# Fitting an antibody to a BlaI/MecI/CopY family regulator

How do you grip a surface where long, charged side chains sit among small polar groups and scattered hydrophobic ones? Burying carbon is usually favorable, but each polar group taken out of water needs a new partner. That is our problem on a BlaI/MecI/CopY family transcriptional regulator from Romboutsia.

Here is the target, possibly a single domain of the protein: MCRETKVTESELEILKVVWRLNKATTSEIVSELIKKTSWSPRTIQTLISRLSNKGVLGIEKLNRKTYIYYSLVTEEEYKNFANESLLNKLYNGSLNLMMTTFIKNTKLTETDINYLKNLLDER

And here is our starting antibody Fv: VH: QVQLQESGPGLVKPSETLSLTCAVSGYSISGGYFWGWIRQPPGKGLEWIGSINSESYTSYNPSLKSRVTISVDTSKNQFSLKLSSVTAADTAVYYCAGRERGGNEFDNWGQGTLVTVSS VL: QSVLTQPPSVSAAPGQKVTISCSGSSSIIGRRGISWYQQLPGTAPKKLIYDNYRRASGIPDRFSGSKSGTSATLGITGLQTGDEADYYCGTPMSFLKHVFGGGTKLEIK

This is the structural model for those sequences.
């Protein structure tokens, strides 16, 4: 059975912590998430391992005893991946449909409209 | 020492499926590597096809993803490549290779096997 | 086309030095460690340089790697006829993905 690699919602919470900390040990990640979730330290460790096995977290082995995790996927890269997946899966690659749907369902301020116009003029 | 060996038919007819197996020896396929397939058309450069881990999570080259399936059989310590609907453009030397989960490079390569797509 | 660009070929005489560039966006070149592979004629590629500058086991110090901004560079000094090969750069992308440069043929004349 093919399993295309993706980040789950639970795994994203780990990744957000690593983005915020830049580099983190297992204990630093656990300390952050045990404050915010009902997850056990074991569950957090399992999610860290899964992200590493998916090529999302890198491991820095500065010495043989210390593992430091860092993100191999930037927040910007993750957002682009998520948007592309949504575009292909729900909109069949139609950028016009996706953009139309967002515009119709989002209240845009005058500031938002001007920003988007300037961005489009820059190309 | 991690050793990789490709096997499979060297000749495939157009529109059929190219199928290769990579046997891994001297290391458990579950031991924390990402296992990849790379190909090289004659006289041309290396093209990464896709990779798989021991839990069967995959990543594929977007240009090939509609035709590629990579699978792993941990009980046989092997992983495999299927490339469907082949044309002459798929003629290449096919390599299997391993990259450590935390590493940045393919550090072990098979010897490569030429697959020719011809009538 | 490859997101990593290499010159198609370089040439030099024995004893000289050459550099081979591997160019890409700063978001790719600066993201992960750059590796270099040597492919001797008729053989599989083998690891030459990894993590930008580290030599693989058994590689003499006349092979070197460096990285700056949007480019990684393989340097080879004291060229020998046995260095005639194709050279590829490479680096991981997101998830399990990987990318190689287009390759550079080194001719020793």
């Amino acid at each position: 059975m093919c399993r295309e690699t993706k980040v789950t919602e639970s795994e994203l919470e780990i990744l957000k912590v690593v983005w915020r900390l830049n580099k983190a040990t297992t204990s630093e990640i656990v300390s952050e998430l045990i404050k915010k979730t009902s997850w056990s330290p074991r569950t957090i460790q399992t999610l860290i391992s899964r992200l590493s096995n998916k090529g999302v977290l890198g491991i820095e082995k500065l010495n043989r005893k210390t593992y430091i995790y860092y993100s191999l996927v930037t927040e910007e890269e993750y957002k682009n991946f998520a948007n592309e997946s949504l575009l292909n899966k729900l909109y069949n690659g139609s950028l016009n449909l996706m953009m139309t749907t967002f515009i119709k369902n989002t209240k845009l301020t005058e500031t938002d409209i001007n920003y988007l116009k300037n961005l489009l003029d820059e190309r | 020492q991690v050793q990789l060996q490709e096997s499979g038919p060297g000749l495939v007819k157009p529109s059929e499926t190219l199928s290769l197996t990579c046997a891994v020896s001297g290391y458990s396929i579950s031991g924390g590597y990402f296992w990849g397939w790379i190909r090289q058309p004659p006289g041309k450069g290396l093209e990464w096809i896709g990779s798989i881990n021991s839990e069967s999570y995959t990543s594929y080259n977007p240009s090939l993803k509609s035709r590629v399936t990579i699978s792993v059989d941990t009980s046989k310590n092997q992983f495999s490549l299927k490339l469907s609907s082949v044309t002459a453009a798929d003629t290449a030397v096919y390599y299997c290779a391993g990259r450590e989960r935390g590493g940045n490079e393919f550090d072990n390569w098979g010897q490569g096997t030429l697959v020719t797509v011809s009538s | 086309q490859s997101v990593l660009t290499q010159p198609p070929s370089v040439s030099a005489a024995p004893g000289q030095k050459v550099t081979i560039s591997c160019s890409g966006s700063s978001s790719i070149i600066g993201r992960r460690g750059i590796s270099w592979y040597q492919q001797l004629p008729g053989t599989a590629p083998k690891k030459l340089i990894y993590d930008n500058y580290r030599r693989a086991s058994g590689i003499p110090d006349r092979f070197s790697g460096s990285k700056s901004g949007t480019s990684a560079t393989l340097g080879i000094t004291g060229l020998q006829t046995g260095d005639e090969a194709d050279y590829y750069c490479g680096t991981p992308m997101s998830f399990l993905k990987h990318v190689f440069g287009g390759g550079t043929k080194l001719e020793i004349k």

Numbering runs sequentially along each chain. I call antibody residues heavy or light, and the rest belong to the target. All the structures and binding effects I describe come from prediction, with none measured at the bench.

## Light S to Y at position 94

We begin in CDR-L3, where light S94 only grazes target V73. Tyrosine here is expected to enhance affinity, and this variant becomes the running best.

The ring lies against target L72, V73 and E77, probably covering surface that serine cannot reach. Elsewhere, heavy N104 gains a hydrogen bond to target Y70, while backbone bonds from heavy E55 to target R3 and heavy T58 to target T5 disappear.

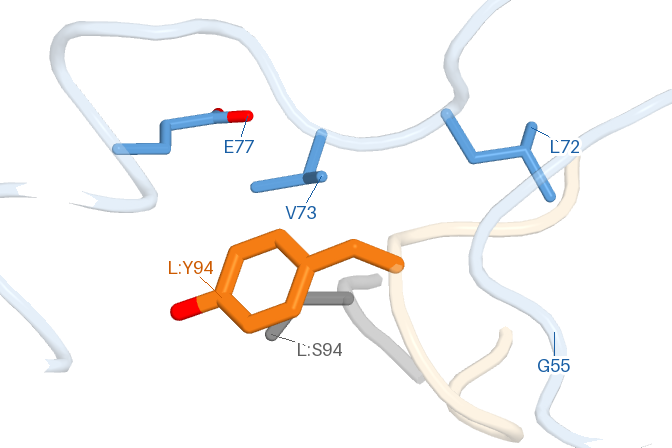
Light S to Y at position 94, with the old side chain gray, the new one orange, and target G55, L72, V73 and E77 blue. Only one of the repeated predictions is pictured each time, with dashes for its possible hydrogen bonds; some don't hold up in repeat predictions, and the text doesn't count them.

## Heavy F to Y at position 34, light Y to S at position 53

Heavy F34, in CDR-H1, rests against target N53 and G55; light Y53, in CDR-L2, has no lasting contact. The pair is predicted to be neutral, so we keep neither.

Heavy Y34 hydrogen-bonds to the backbone of target S52 and retains N53 but leaves G55, perhaps an even trade. Light S53 stays unengaged.

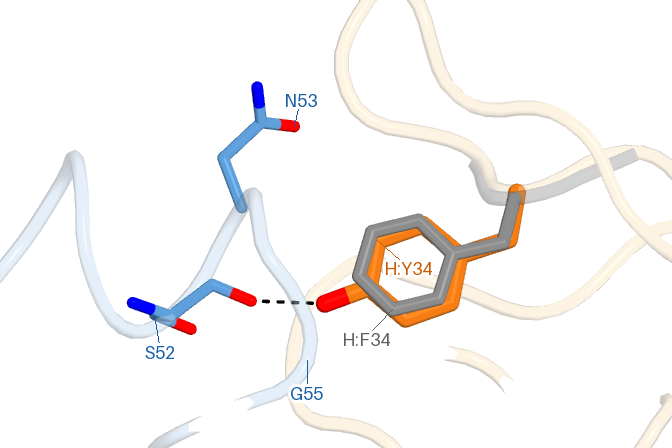
Heavy F to Y at position 34, beside target S52, N53 and G55.

## Heavy E to D at position 100, light F to I at position 95

Heavy E100, in CDR-H3, forms a salt bridge with target K61. Light F95 covers target T5, V7, V56 and F81 and bonds backbone to backbone with G55. Predicted affinity is far lower, and the running best stands.

The model cannot place this variant reliably. A shorter acid may miss the lysine, or branched isoleucine may strain its loop; we cannot separate the two.

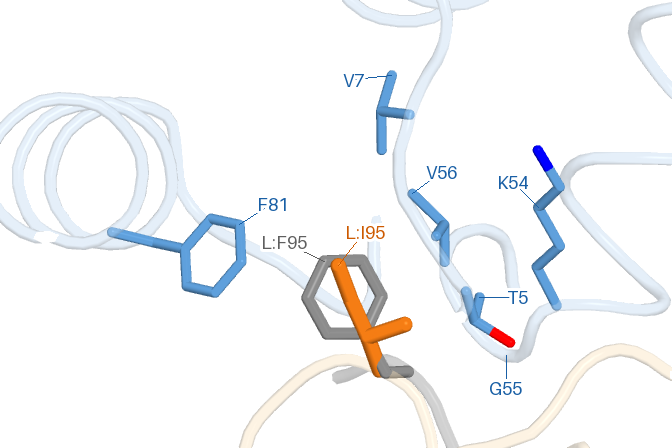
Light F to I at position 95, with target T5, V7, V56 and F81.

## Heavy Y to F at position 57, light L to H at position 96

Heavy Y57, in CDR-H2, lies along target R3, E4, T5 and K54, and light L96 also leans on K54. These mutations are predicted to be strongly deleterious and are dropped.

No dependable complex emerges. Either the lost hydroxyl or a polar histidine against the lysine's hydrocarbon stem could be responsible.

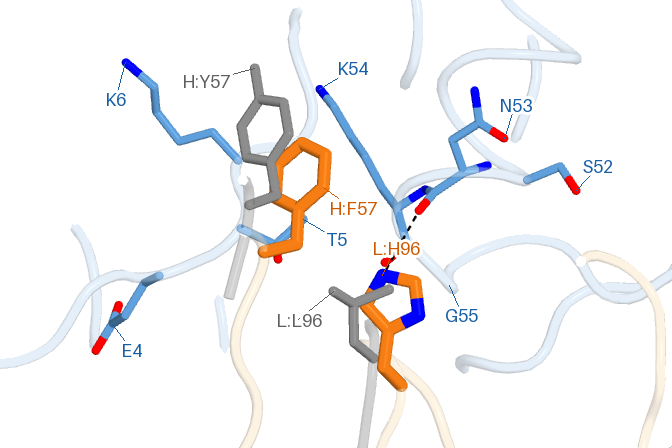
Heavy Y to F at position 57 and light L to H at position 96, near target E4, T5 and K54.

## Heavy Y to K at position 57, heavy Y to G at position 60

Again we replace the ring beside target R3 and K54, now together with heavy Y60, which brushes target C2. The predicted effect is sharply negative, so both tyrosines stay.

The binding geometry is uncertain. Lysine may be repelled by those basic neighbors, or glycine may loosen CDR-H2.

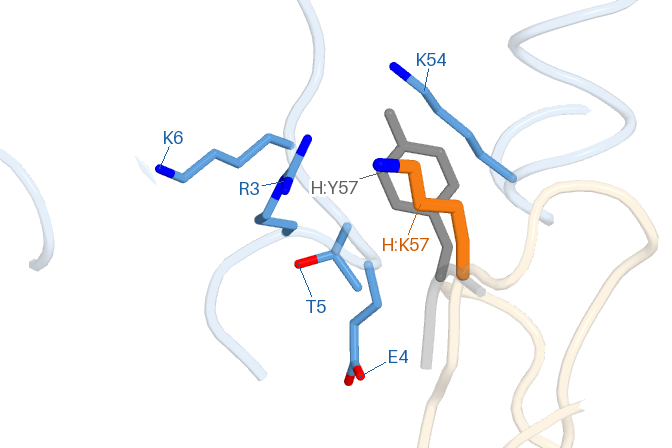
Heavy Y to K at position 57, among target R3, E4, T5, K6 and K54.

## Heavy I to V at position 52

Heavy I52, also in CDR-H2, has only a glancing contact with target C2. Trimming it is expected to leave affinity about unchanged, and we retain isoleucine. Valine makes no persistent contact, suggesting that this touch contributes little.

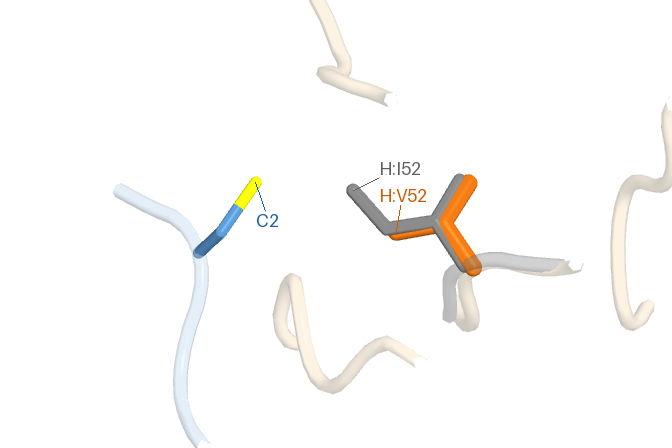
Heavy I to V at position 52, with target C2.

## Heavy S to R at position 56

Heavy S56 hydrogen-bonds through its backbone to the backbone of target R3. Arginine is predicted to be neutral and is not adopted. The bond survives, presumably because it needs no side-chain atoms.

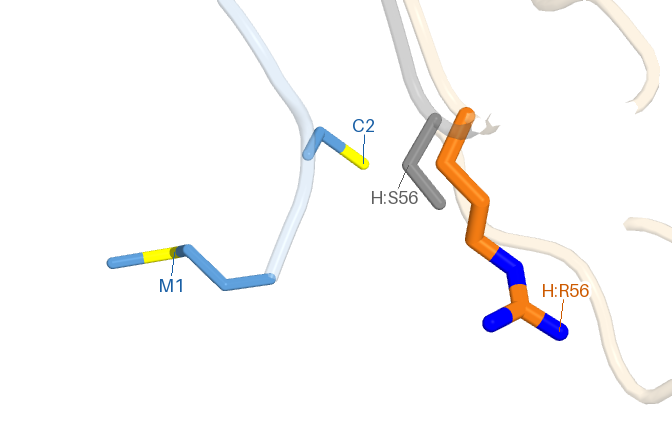
Heavy S to R at position 56, near target M1 and C2.

## Heavy Y to Q at position 57

Now heavy Y57, the ring against target R3, E4, T5 and K54, changes alone. Predicted affinity is about the same, and the running best holds.

Glutamine merely skims target R3, T5 and K54, while heavy E55 recovers its backbone bond to R3, possibly compensating. So the ring seems dispensable, and losing tyrosine does not by itself explain the earlier pairs.

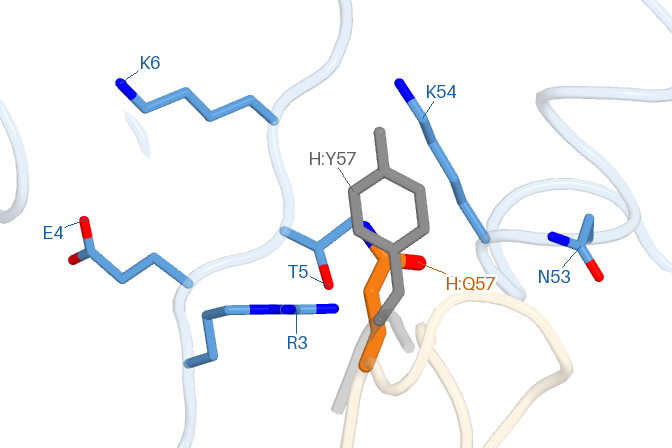
Heavy Y to Q at position 57, alongside target R3, E4, T5 and K54.

## Heavy N to P at position 104, light R to E at position 32

Heavy N104 hydrogen-bonds to target Y70. Light R32, in CDR-L1, bonds to the backbone of target L72 and pairs with the charge of E77. This variant is expected to reduce affinity greatly, and we set it aside.

With no trustworthy structure, we can only infer why. Proline cannot donate a hydrogen bond, and glutamate would put an acid near an acid. Either might suffice.

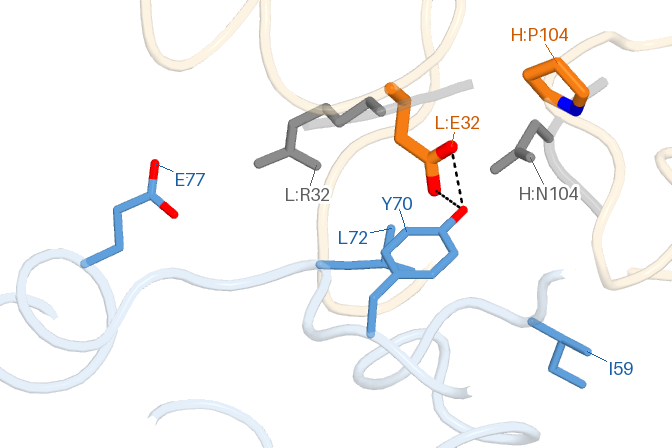
Light R to E at position 32 and heavy N to P at position 104, with target I59, Y70, L72 and E77.

## Heavy S to F at position 56

We return to heavy S56 and its backbone link to target R3. With phenylalanine the predicted effect is negligible, so serine remains.

The link persists again, suggesting that this position tolerates very different side chains. Meanwhile, heavy E55 gains a backbone bond to target R3, and heavy F34 slips off target G55.

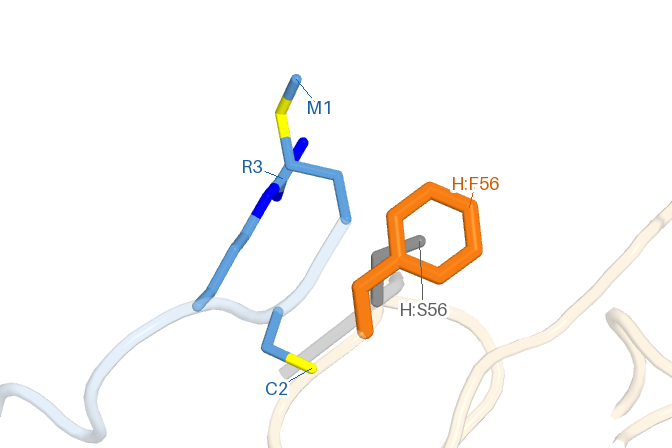
Heavy S to F at position 56, beside target M1, C2 and R3.

## Heavy F to S at position 34

What happens if we remove the heavy F34 ring from target N53 and G55? Predicted affinity is higher, and this mutation joins light Y94 in the running best.

Serine itself makes no sustained contact. However, heavy S54 now hydrogen-bonds to target N53, heavy N104 bonds to the backbone of target I59, and light L96 meets target G55. Removing bulk may let the surrounding loops settle closer, which tyrosine would not allow.

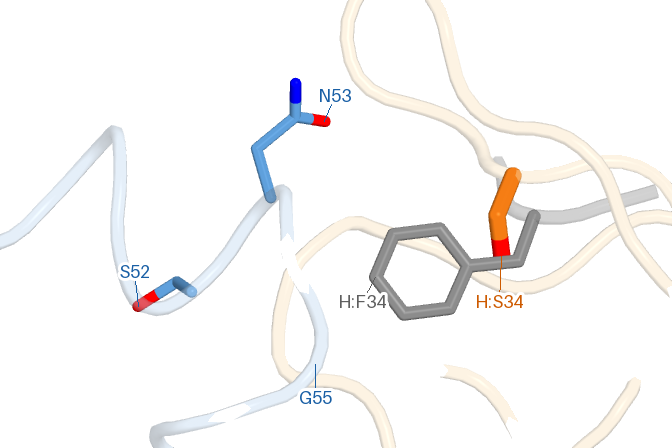
Heavy F to S at position 34, with target S52, N53 and G55.

## Light R to K at position 31, light L to I at position 96

Light R31 hydrogen-bonds to the backbone of target S71, and light L96 sits against target K54 and G55. Together the mutations are predicted to be neutral, and neither goes forward.

Both new residues make only faint contacts, light K31 with target N22 and Y70, and light I96 with target N53, K54 and G55. Light R32 gains contact with target Y70, but heavy S56 loses its bonds to target M1 and R3, and heavy Y57 leaves target K54. The contacts do not explain why this costs so little.

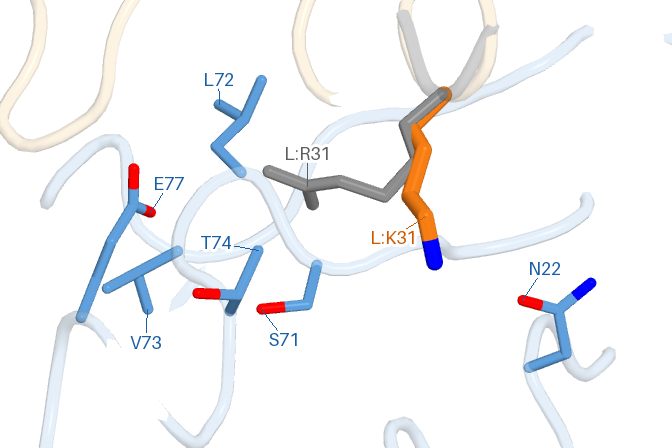
Light R to K at position 31, near target N22, S71, L72 and E77.

## Heavy N to P at position 53, heavy G to W at position 102

Both original residues hydrogen-bond to target backbone: heavy N53 at target N53, and heavy G102, through its own backbone, at target I59. The predicted effect is strongly negative, leaving the running best in place.

The model finds no convincing arrangement. Proline removes an amide side chain, and tryptophan may crowd CDR-H3 against the target strand, but neither is tested alone.

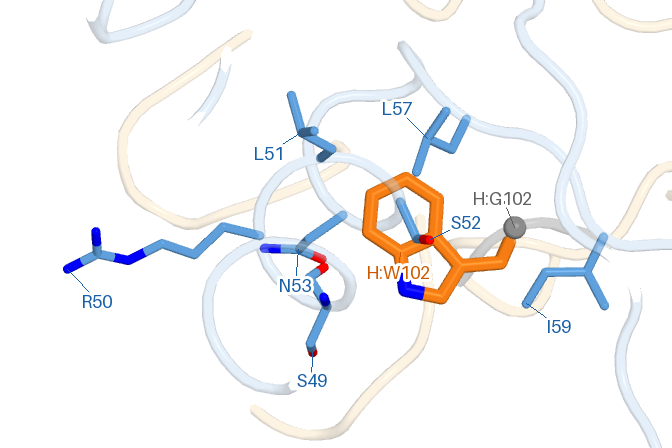
Heavy G to W at position 102, with the variant overlaid on the earlier design's pose near target S52, N53, L57 and I59.

## Light Y to T at position 94

Light Y94 spans target L72, V73 and E77. Threonine is expected to reduce affinity, so we keep tyrosine.

The smaller residue contacts target L72 and bonds to its backbone, but gives up V73 and E77. Heavy S56 also loses its bonds to target M1 and R3. As the comparison with serine suggests, broad coverage seems to matter here.

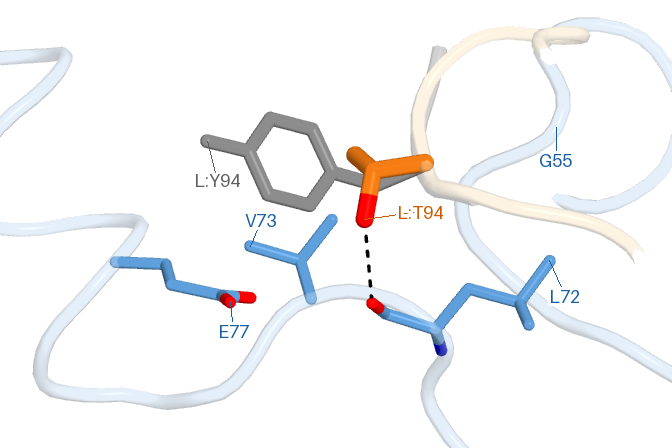
Light Y to T at position 94, with target G55, L72, V73 and E77.

## Heavy G to D at position 102

Heavy G102, the backbone partner of target I59, now changes on its own. The mutation is predicted to be deleterious, and glycine stays.

Aspartate loses that bond and scarcely reaches target K61. The salt bridge from heavy E100 to K61 also goes, as do contacts from heavy S54 to target N53 and heavy R101 to target S52, although heavy E55 and Y57 gain contacts. A side chain here probably keeps the loop from approaching the strand, which would also fit tryptophan.

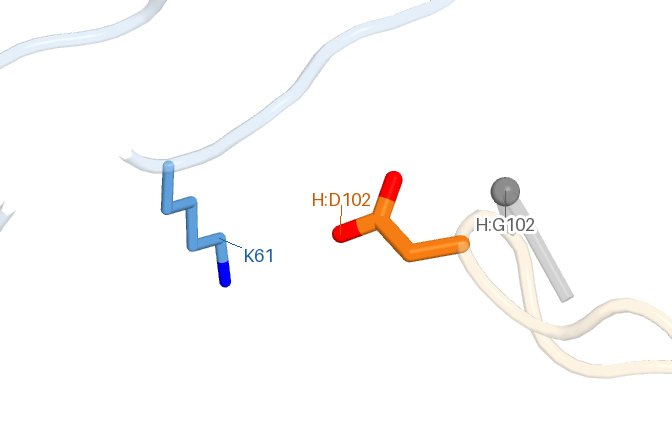
Heavy G to D at position 102, with the old binder overlaid on the new pose near target K61.

## Heavy Y to V at position 60, light F to G at position 95

Heavy Y60 just reaches target C2. Light F95 nestles against target T5, V56 and F81, with its backbone bonded to G55. The pair is predicted to be beneficial and enters the running best.

Heavy V60 has no stable contact, while light G95 keeps the backbone bond. Light Y94 leaves target E77 and picks up T5 and V56, so it may be filling the vacated space. Heavy E55 regains its bond to target R3, whereas heavy S54 loses target N53 and light L96 loses target G55. We cannot credit either mutation separately.

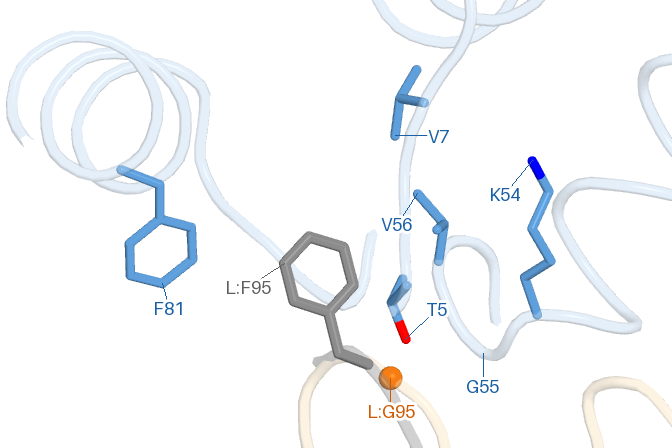
Light F to G at position 95, among target T5, G55, V56 and F81.

## The combined mutations

The best design overall carries heavy F to S at position 34, heavy Y to V at position 60, light S to Y at position 94 and light F to G at position 95. Its predicted affinity is far higher than at the start, and its interface is modelled with confidence.

Here is its sequence: VH: QVQLQESGPGLVKPSETLSLTCAVSGYSISGGYSWGWIRQPPGKGLEWIGSINSESYTSVNPSLKSRVTISVDTSKNQFSLKLSSVTAADTAVYYCAGRERGGNEFDNWGQGTLVTVSS VL: QSVLTQPPSVSAAPGQKVTISCSGSSSIIGRRGISWYQQLPGTAPKKLIYDNYRRASGIPDRFSGSKSGTSATLGITGLQTGDEADYYCGTPMYGLKHVFGGGTKLEIK

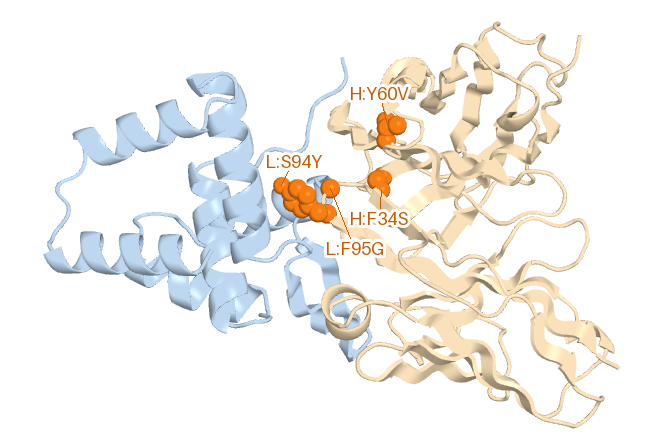
The whole final complex, with the target pale blue, the binder pale orange, and side chains that differ from the start as orange spheres.

So what does this target want? The predictions favor a large aromatic at light 94, covering target T5, V56, V73 and F81. They favor small residues where loops come close: serine at heavy 34, glycine at heavy 102 against target I59, and glycine at light 95 against target G55, this last tested only alongside heavy V60.

Around these, the favored design keeps its polar partners: heavy E100 for target K61, heavy N53 and N104 for target backbone, and light R31 and R32 for the backbone of target S71 and L72. Heavy 56 accepts varied side chains, and heavy 57 takes tyrosine or glutamine.

The predictions argue against shrinking light 94 or enlarging heavy 102. From paired mutations only, they also caution against proline at heavy 53 or 104, an acid at light 32, lysine at heavy 57 with glycine at heavy 60, heavy D100 with light I95, and heavy F57 with light H96. Above all, they favor leaving the loops room to meet the target's backbone.